# Side-chain changes in a nanobody directed at a bacterial DUF7700 domain

A tyrosine ends the chain of the target, a bacterial DUF7700 domain-containing protein, and it lay in the midst of the site covered by the starting nanobody. All structures and binding effects described here were computed, and none was measured.

Target sequence: MEKQTSSTTKSDPIIIEQAGMRMTVAHRQGVGGTDEGLTFDITTAGSENAGKRILRFDCFYKNPHYHVGPSGGLDAAHKMKEEGVKDSVRWTLTQLKTRFPSMVKEAGYEEIAERIDQQAIADQLTRLEPEILAKY

Starting nanobody: QVQLVESGGGLVQAGGSLRLSCTASGRTFDEYVFAWFRQAPGKEREFLATVNRMGDIKYYMDSVKGRFTISRDKGKNTVYLQMDSLKPEDTAVYYCTALRFGRNSQRYWGQGTQVTVSS

Here is the predicted structure of the unmutated complex.
């Protein structure tokens, strides 16, 4: 008698919290279902103003792009390919590991930016990189 | 749901090659991202390589980059891991996995296939 031995594990989003922010890393389908990829969604986290977009990197296979600042108004996507980016996920990880406070400040969240421990974020992302890439 | 069966493992001398196969049973092969993991004795499971749904984007961890190649063949519902320049440190159980995203994202795991690299 042959036994089927396949198993499953949950593939929960990766969540990092620091300085009143939540970074959520998950695979998403884009609008219309014609594109998809890994999203790094950085939002405010706290009892008073949780869930507002600070940054979002949509590392989509076809049209990778990112957003800086709250949604709406003058919210224009920055197209990664037009900026010379060839590997959207590794590029995003590099940005978050090396200049995260400045990007948060550009997004309009200077008080949060001043509280960021850049080295701690870089260390966390380095440790998590295999798990992050496995979701791509 | 998908069921995954690995094959192609075995005993090989250092410097040799093996090709692992992972046959996915079920409809919707195209809905999955496939990845290979391994687990050596006494160690945590280690991610090695992934290939996206379309088959055109692949990532490799540095420990295997340049030596291992992941691929997928929709016509055969099969994912491959070509392993070249094998080292004793590659000795492990190798697992094929399939990941489908959605409300209840789950990674499906095969049973695993043993690879043993002798010095």
């Amino acid at each position: 008698m042959e036994k089927q031995t396949s198993s499953t594990t949950k593939s929960d989003p990766i969540i990092i919290e620091q300085a009143g922010m939540r970074m959520t890393v998950a695979h998403r389908q884009g609008v219309g279902g014609t594109d998809e990829g890994l999203t790094f969604d950085i939002t405010t986290a706290g009892s008073e103003n949780a869930g507002k977009r600070i940054l979002r990197f949509d590392c989509f296979y076809k049209n990778p792009h990112y957003h800086v600042g709250p949604s709406g108004g003058l919210d224009a996507a920055h197209k990664m390919k037009e900026e010379g980016v060839k590997d959207s996920v590794r590029w995003t990880l590099t940005q978050l590991k090396t200049r995260f406070p400045s990007m948060v400040k550009e997004a309009g969240y200077e008080e949060i930016a001043e509280r960021i421990d850049q080295q701690a974020i870089a260390d966390q992302l380095t440790r998590l990189e295999p798990e992050i890439l496995a979701k791509y | 749901q998908v069921q995954l069966v690995e094959s192609g493992g075995g005993l090989v001398q250092a410097g040799g090659s093996l090709r692992l196969s992972c046959t996915a049973s079920g409809r919707t092969f195209d809905e999955y991202v496939f990845a290979w993991f391994r687990q050596a004795p006494g160690k945590e499971r280690e991610f090695l390589a992934t290939v996206n749904r379309m088959g055109d984007i692949k990532y490799y961890m540095d420990s295997v980059k340049g030596r291992f190649t992941i691929s997928r063949d929709k016509g055969k519902n099969t994912v491959y891991l070509q392993m070249d320049s094998l080292k004793p440190e590659d000795t492990a159980v190798y697992y094929c996995t399939a990941l489908r995203f959605g409300r209840n994202s789950q990674r499906y795991w095969g049973q695993g296939t043993q690879v043993t690299v002798s010095s």

Residues are numbered sequentially along each chain, without an antibody numbering scheme. In the starting model, the binder's CDR1 and CDR2 gathered around that tyrosine, target Tyr136, with CDR2 also reaching target Glu36, Tyr61 and Asp87. Framework residues rested on the target's C-terminal helix, while CDR3 and the adjoining Trp109 paired with the backbone of its N-terminal strand. Each variant made a single change to the running best, which was initially the starting design.

## Y108R

The modelled interface with the target after Y108R was far less stable. Tyr108, in the binder's CDR3, had lain against target Thr8, between two binder residues that hydrogen-bonded to the target's strand. With arginine, no reliable binding arrangement emerged. A long, positively charged side chain may be poorly accommodated beside this backbone pairing. Tyrosine was retained.

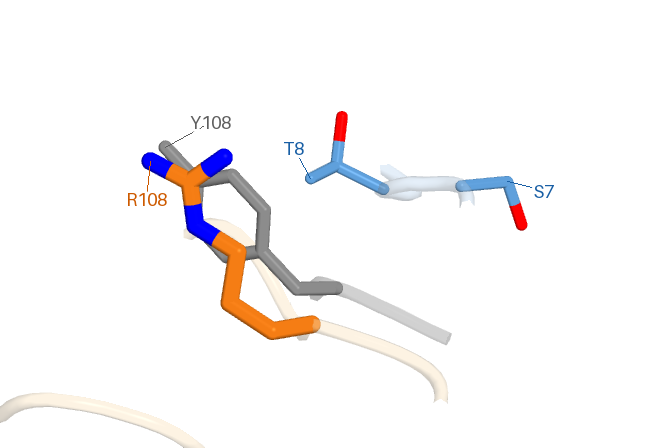
Y108R is shown near target Ser7 and Thr8, with the old side chain in gray, the new one in orange and target residues in blue. Dashes in these pictures mark polar contacts in a single prediction; the text goes by what most predictions agree on, which may be fewer bonds.

## N52M

It would seem that N52M left predicted affinity for the target much lower. Asn52, in the binder's CDR2, had sat against target Tyr61, and the methionine variant could not be placed on the target with confidence. Methionine often suits an aromatic neighbour, but its extra length may have crowded this spot. The change was dropped.

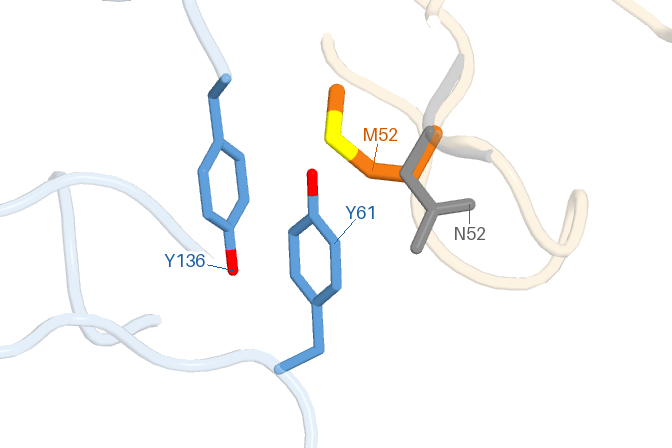
N52M is shown beside target Tyr61 and Tyr136, with the variant laid onto the earlier design's pose.

## F101L

Following F101L, the binder was expected to bind far less tightly than the running best. Phe101, in the binder's CDR3, had contacted target His27 and Lys135. Leucine gave no dependable model of the complex. It is hydrophobic too, so the flat face and longer reach of the ring were probably what suited the histidine and the lysine's carbon chain. Phenylalanine stayed.

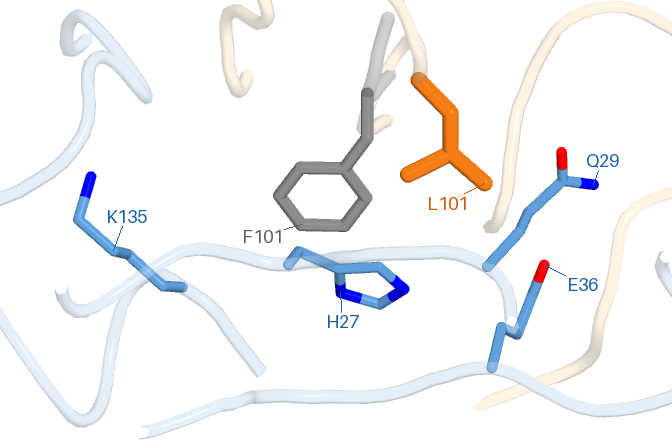
F101L is shown with target His27, Gln29, Glu36 and Lys135.

## N52P

N52P registered as a predicted improvement on the running best. Where binder Asn52 had touched only target Tyr61, proline also met Tyr136. Elsewhere, binder Thr50 reached target Tyr136 and binder Met54 reached target Lys62, while a hydrogen bond from the backbone of binder Tyr60 to target Arg90 was lost.

Proline's compact ring packs well against aromatic faces and restricts the backbone. Given the methionine result, shape and rigidity probably mattered more than hydrophobicity alone. N52P was carried forward.

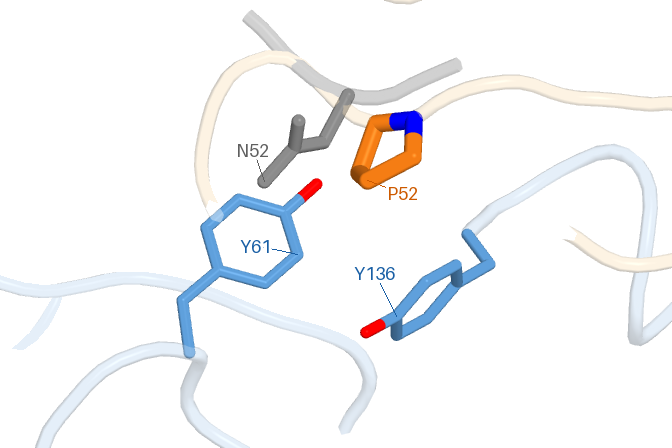
N52P is shown with target Tyr61 and Tyr136.

## Y59F

Against the running best, Y59F was predicted to make a far poorer binder. Tyr59, in the binder's CDR2, had hydrogen-bonded to target Asp87 and nestled among Asp87, Val89, Arg90, Leu133 and Tyr136. Phenylalanine kept most of this packing but lost the hydrogen bond and the Arg90 contact, and binder Thr50 parted from target Tyr136.

Binder Tyr60 regained its bond to target Arg90 and binder Gln106 touched target Thr8, without making up the difference. Since only a hydroxyl was removed, its bond to Asp87 was probably important. Tyrosine was kept.

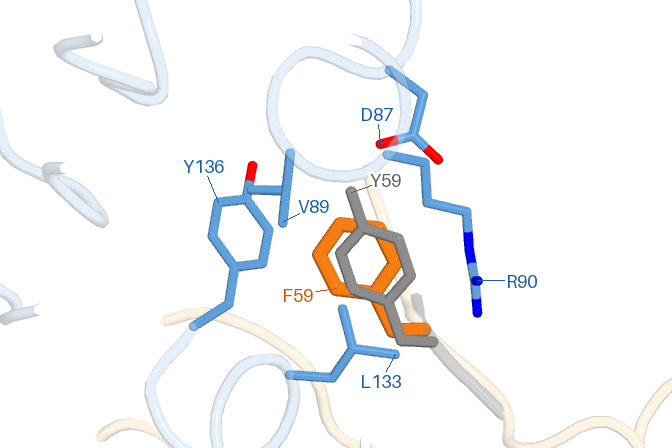
Y59F is shown among target Asp87, Val89, Arg90, Leu133 and Tyr136.

## Y108T

The modelled interface after Y108T was about as stable as before. Threonine took over the contact between binder Tyr108 and target Thr8. The backbone of binder Leu4 picked up a hydrogen bond to target Ser6, and binder Trp109 lost its packing against target Ser7.

The aromatic ring thus appeared dispensable. Threonine is neutral and suits extended backbones, which may be why it was tolerated where arginine was not. The running best was unchanged.

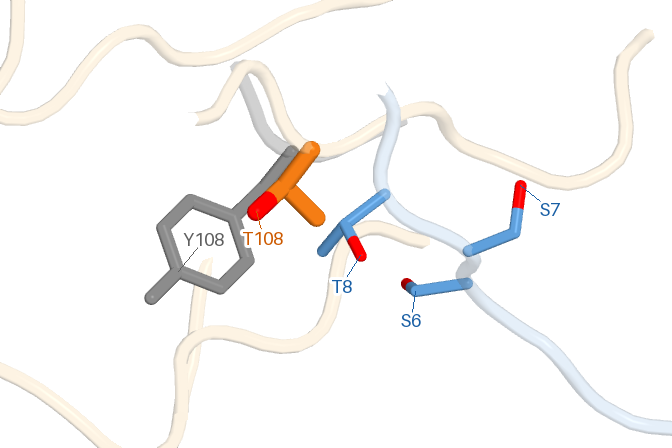
Y108T is shown alongside target Ser6, Ser7 and Thr8.

## M54I

It appeared that M54I left predicted affinity about where it was. Like methionine, isoleucine at this CDR2 position lay against target Tyr61 and Lys62, and farther away binder Gln111 came into contact with target Gln4. Either aliphatic side chain seemed able to cover the tyrosine ring and reach the lysine. Methionine remained in the running best.

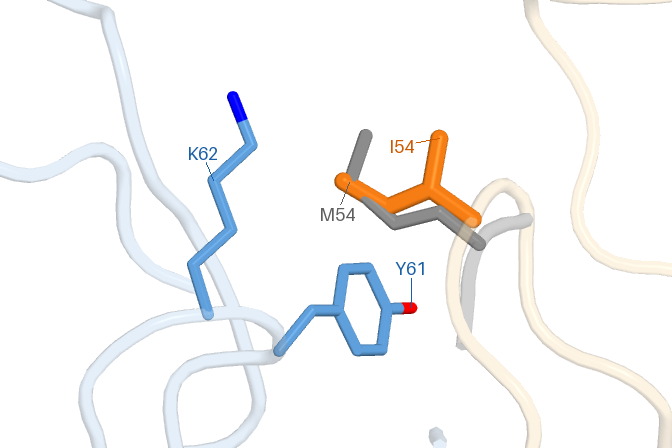
M54I is shown with target Tyr61 and Lys62.

## M54F

Following M54F, the binder was expected to hold the target less tightly. Phenylalanine preserved the contacts of binder Met54 with target Tyr61 and Lys62 and extended to Glu36. Binder Ile57 gained contact with target Asp87 and binder Gln106 with target Thr8, but binder Thr50 lost target Tyr136.

The added contacts did not account for the decline, although the rigid ring may have nudged CDR2 out of its preferred seat. The change was not adopted.

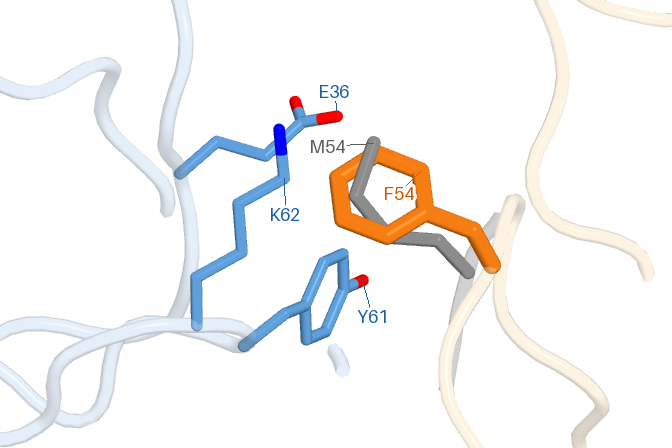
M54F is shown with target Glu36, Tyr61 and Lys62.

## Y59D

Y59D amounted to a large predicted regression from the running best. Binder Tyr59 had bonded to target Asp87 and filled the space beside Val89, Arg90, Leu133 and Tyr136, whereas the aspartate variant found no convincing position on the target. Aspartate lacks the ring and brings a negative charge toward Asp87, and both probably counted against it. It was discarded.

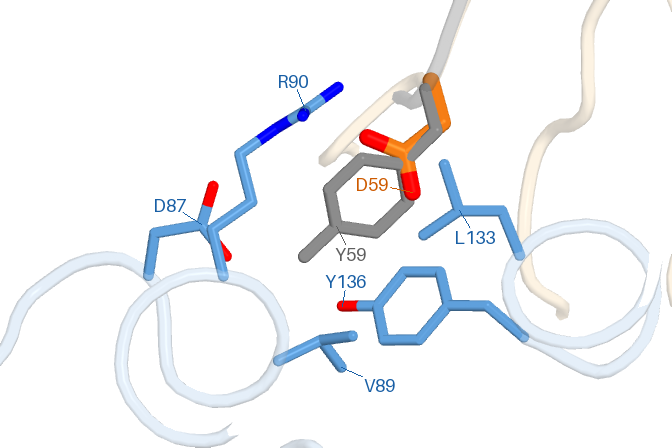
Y59D is shown among target Asp87, Val89, Arg90, Leu133 and Tyr136, with the variant laid onto the earlier design's pose.

## R53L

Relative to the running best, R53L was predicted to yield a much poorer binder. Arg53, in the binder's CDR2, had lain against target Glu36 and formed a salt bridge with it. With leucine, the placement of the binder became uncertain. Leucine cannot pair with a carboxylate, but this variant could not separate the loss of charge from a poor fit of the new side chain. Arginine was retained.

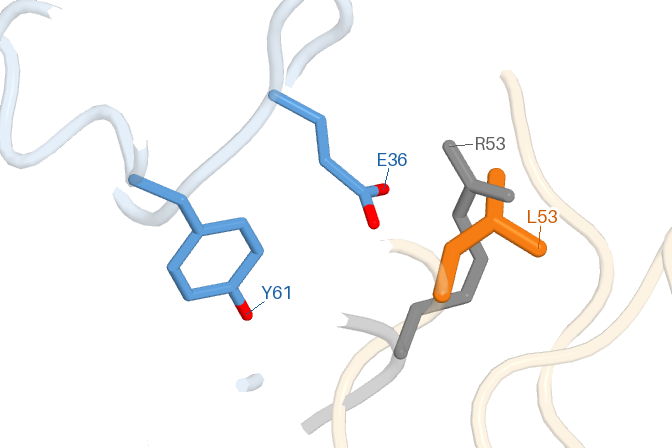
R53L is shown near target Glu36 and Tyr61.

## R107S

The modelled interface after R107S was far less stable. Arg107, in the binder's CDR3, had paired backbone to backbone with target Thr9 while its side chain hydrogen-bonded to the backbone of target Ala134. The serine variant produced no trustworthy complex. Serine could in principle keep the strand pairing but is probably too short to reach Ala134, suggesting that arginine helped by bridging the target's strand and helix. The change was rejected.

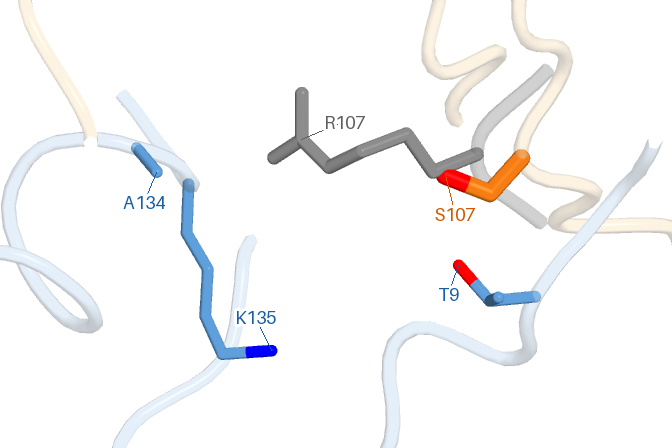
R107S is shown with target Thr9, Ala134 and Lys135, with the variant laid onto the earlier design's pose.

## E31D

It would seem that E31D left computed affinity essentially unchanged. Neither glutamate nor aspartate at this position in the binder's CDR1 made a lasting contact with the target. Shortening the side chain while keeping its charge presumably gave the interface little to respond to. Glutamate stayed.

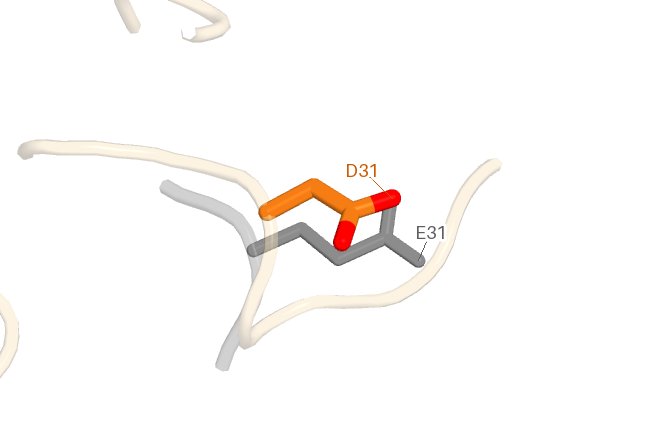
E31D is shown with no target residue close enough to be drawn.

## R53P

Following R53P, the binder was expected to bind more tightly than the running best. The salt bridge from binder Arg53 to target Glu36 disappeared, and proline settled against target Tyr61 instead. Binder Tyr59 gained a hydrogen bond to the backbone of target Val89, and binder Tyr60 recovered its backbone bond to target Arg90.

The salt bridge was therefore not essential in the models, and its loss alone could not explain the leucine result. Proline, next to Pro52, may have fixed CDR2 in a favourable shape in a way that leucine could not. R53P was carried forward with N52P.

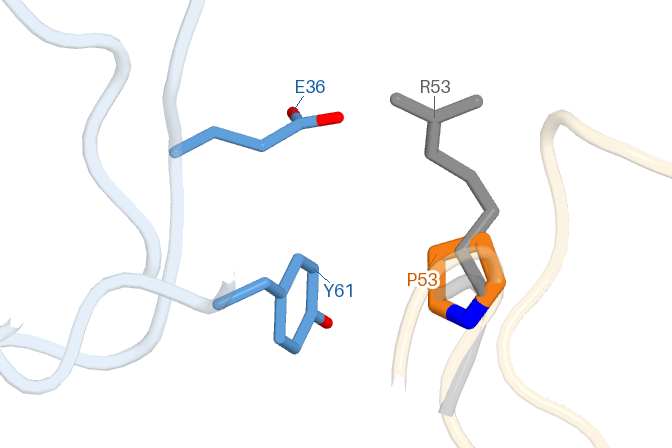
R53P is shown with target Glu36 and Tyr61.

## Y59E

Y59E registered as a large predicted regression from the running best. Binder Tyr59 now had hydrogen bonds to target Asp87 and the Val89 backbone in addition to its packing, and replacing it with glutamate left no well-defined complex. The extra length over aspartate did not help. Together, the replacements suggested that this site needs both a ring and a hydrogen-bond donor. Tyrosine was again kept.

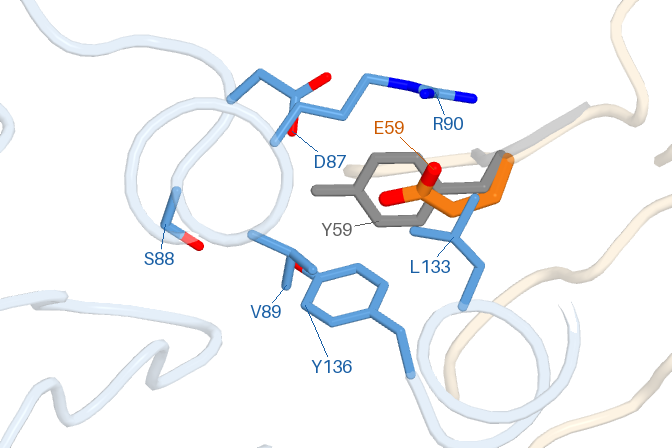
Y59E is shown among target Asp87, Ser88, Val89, Arg90, Leu133 and Tyr136, with the variant laid onto the earlier design's pose.

## V33S

Against the running best, V33S was predicted to make a better binder. Val33, in the binder's CDR1, had simply rested against target Tyr136, whereas serine hydrogen-bonded to that residue's backbone. The bond from binder Tyr59 to the backbone of target Val89 was lost. A small hydroxyl group probably suited the polar backbone at the end of the target chain better than valine's methyl groups. V33S joined the two prolines in the running best.

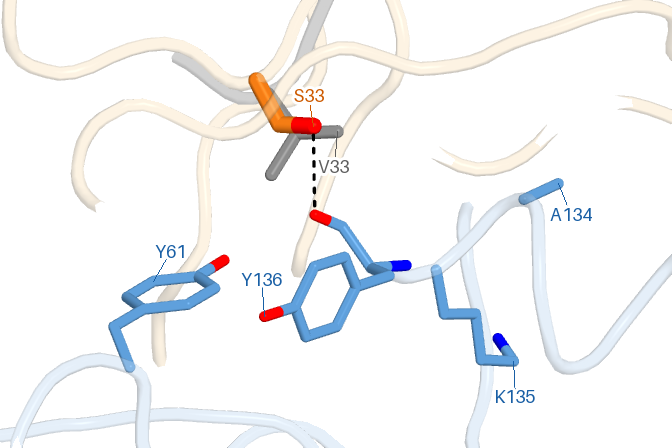
V33S is shown with target Tyr61, Ala134, Lys135 and Tyr136.

## M54V

The modelled interface after M54V was much less stable. Binder Met54 had spanned target Tyr61 and Lys62, but valine reached only Tyr61. Binder Ile57 also lost its packing on target Tyr136, as did binder Ser105 on target Ser11.

Isoleucine is similarly branched and had been tolerated, albeit in an earlier design, so insufficient length was the likelier cause. Methionine was retained.

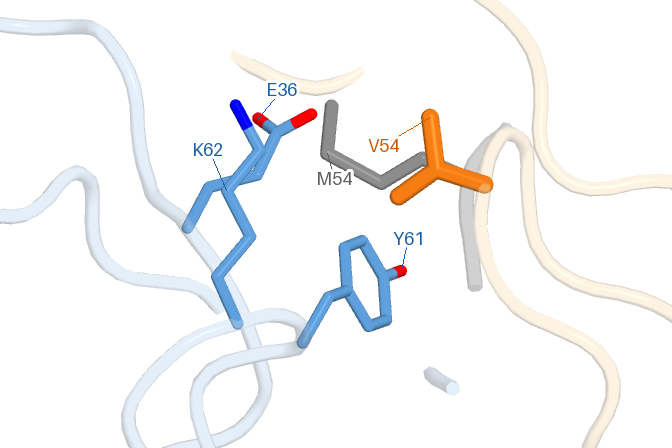
M54V is shown with target Glu36, Tyr61 and Lys62.

## I57Q

It appeared that I57Q left predicted affinity roughly where it was. Binder Ile57, in CDR2, had contacted target Tyr136, and glutamine kept this contact while adding Asp87. Binder Met54 reached target Glu36 and binder Tyr59 regained its bond to the target's Val89 backbone, but binder Lys65 came close to the like-charged target Arg90. These gains and the possible repulsion may have offset each other. Isoleucine stayed.

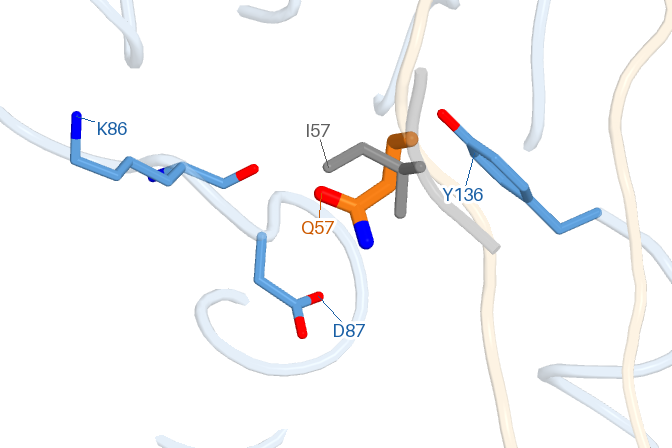
I57Q is shown with target Lys86, Asp87 and Tyr136.

## The final design

The best design overall combined V33S, N52P and R53P. It was predicted to bind far better than the starting nanobody, and its interface was modelled with confidence.

Final sequence: QVQLVESGGGLVQAGGSLRLSCTASGRTFDEYSFAWFRQAPGKEREFLATVPPMGDIKYYMDSVKGRFTISRDKGKNTVYLQMDSLKPEDTAVYYCTALRFGRNSQRYWGQGTQVTVSS

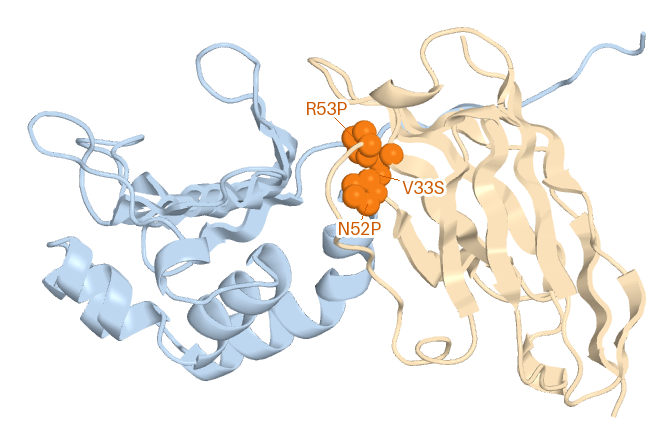
The final complex is shown with the target in pale blue, the binder in pale orange and the side chains that differ from the start as orange spheres.

## What the predictions favour against this target

Around target Tyr61 and Tyr136, the predictions favoured compact, rigid prolines at binder positions 52 and 53, and a serine at 33 that could bond to the Tyr136 backbone. Position 54 was best served by an aliphatic side chain long enough to reach target Lys62, either methionine or isoleucine. Binder Tyr59 appeared to need both its ring and its hydroxyl for the site beside target Asp87.

In CDR3, the models favoured the aromatic Phe101 against target His27 and the long hydrogen-bond donor Arg107 reaching target Ala134. Binder Ser105, Arg107 and Trp109 paired with the target's N-terminal strand, and binder Phe47 and Met61 covered its C-terminal helix, although of these only Arg107 was varied. Binder positions 31, 57 and 108 tolerated aspartate, glutamine and threonine, respectively, without a predicted gain.

The predictions argued against phenylalanine or acidic residues at binder position 59, methionine at 52, leucine at 53 or 101, valine or phenylalanine at 54, serine at 107 and arginine at 108.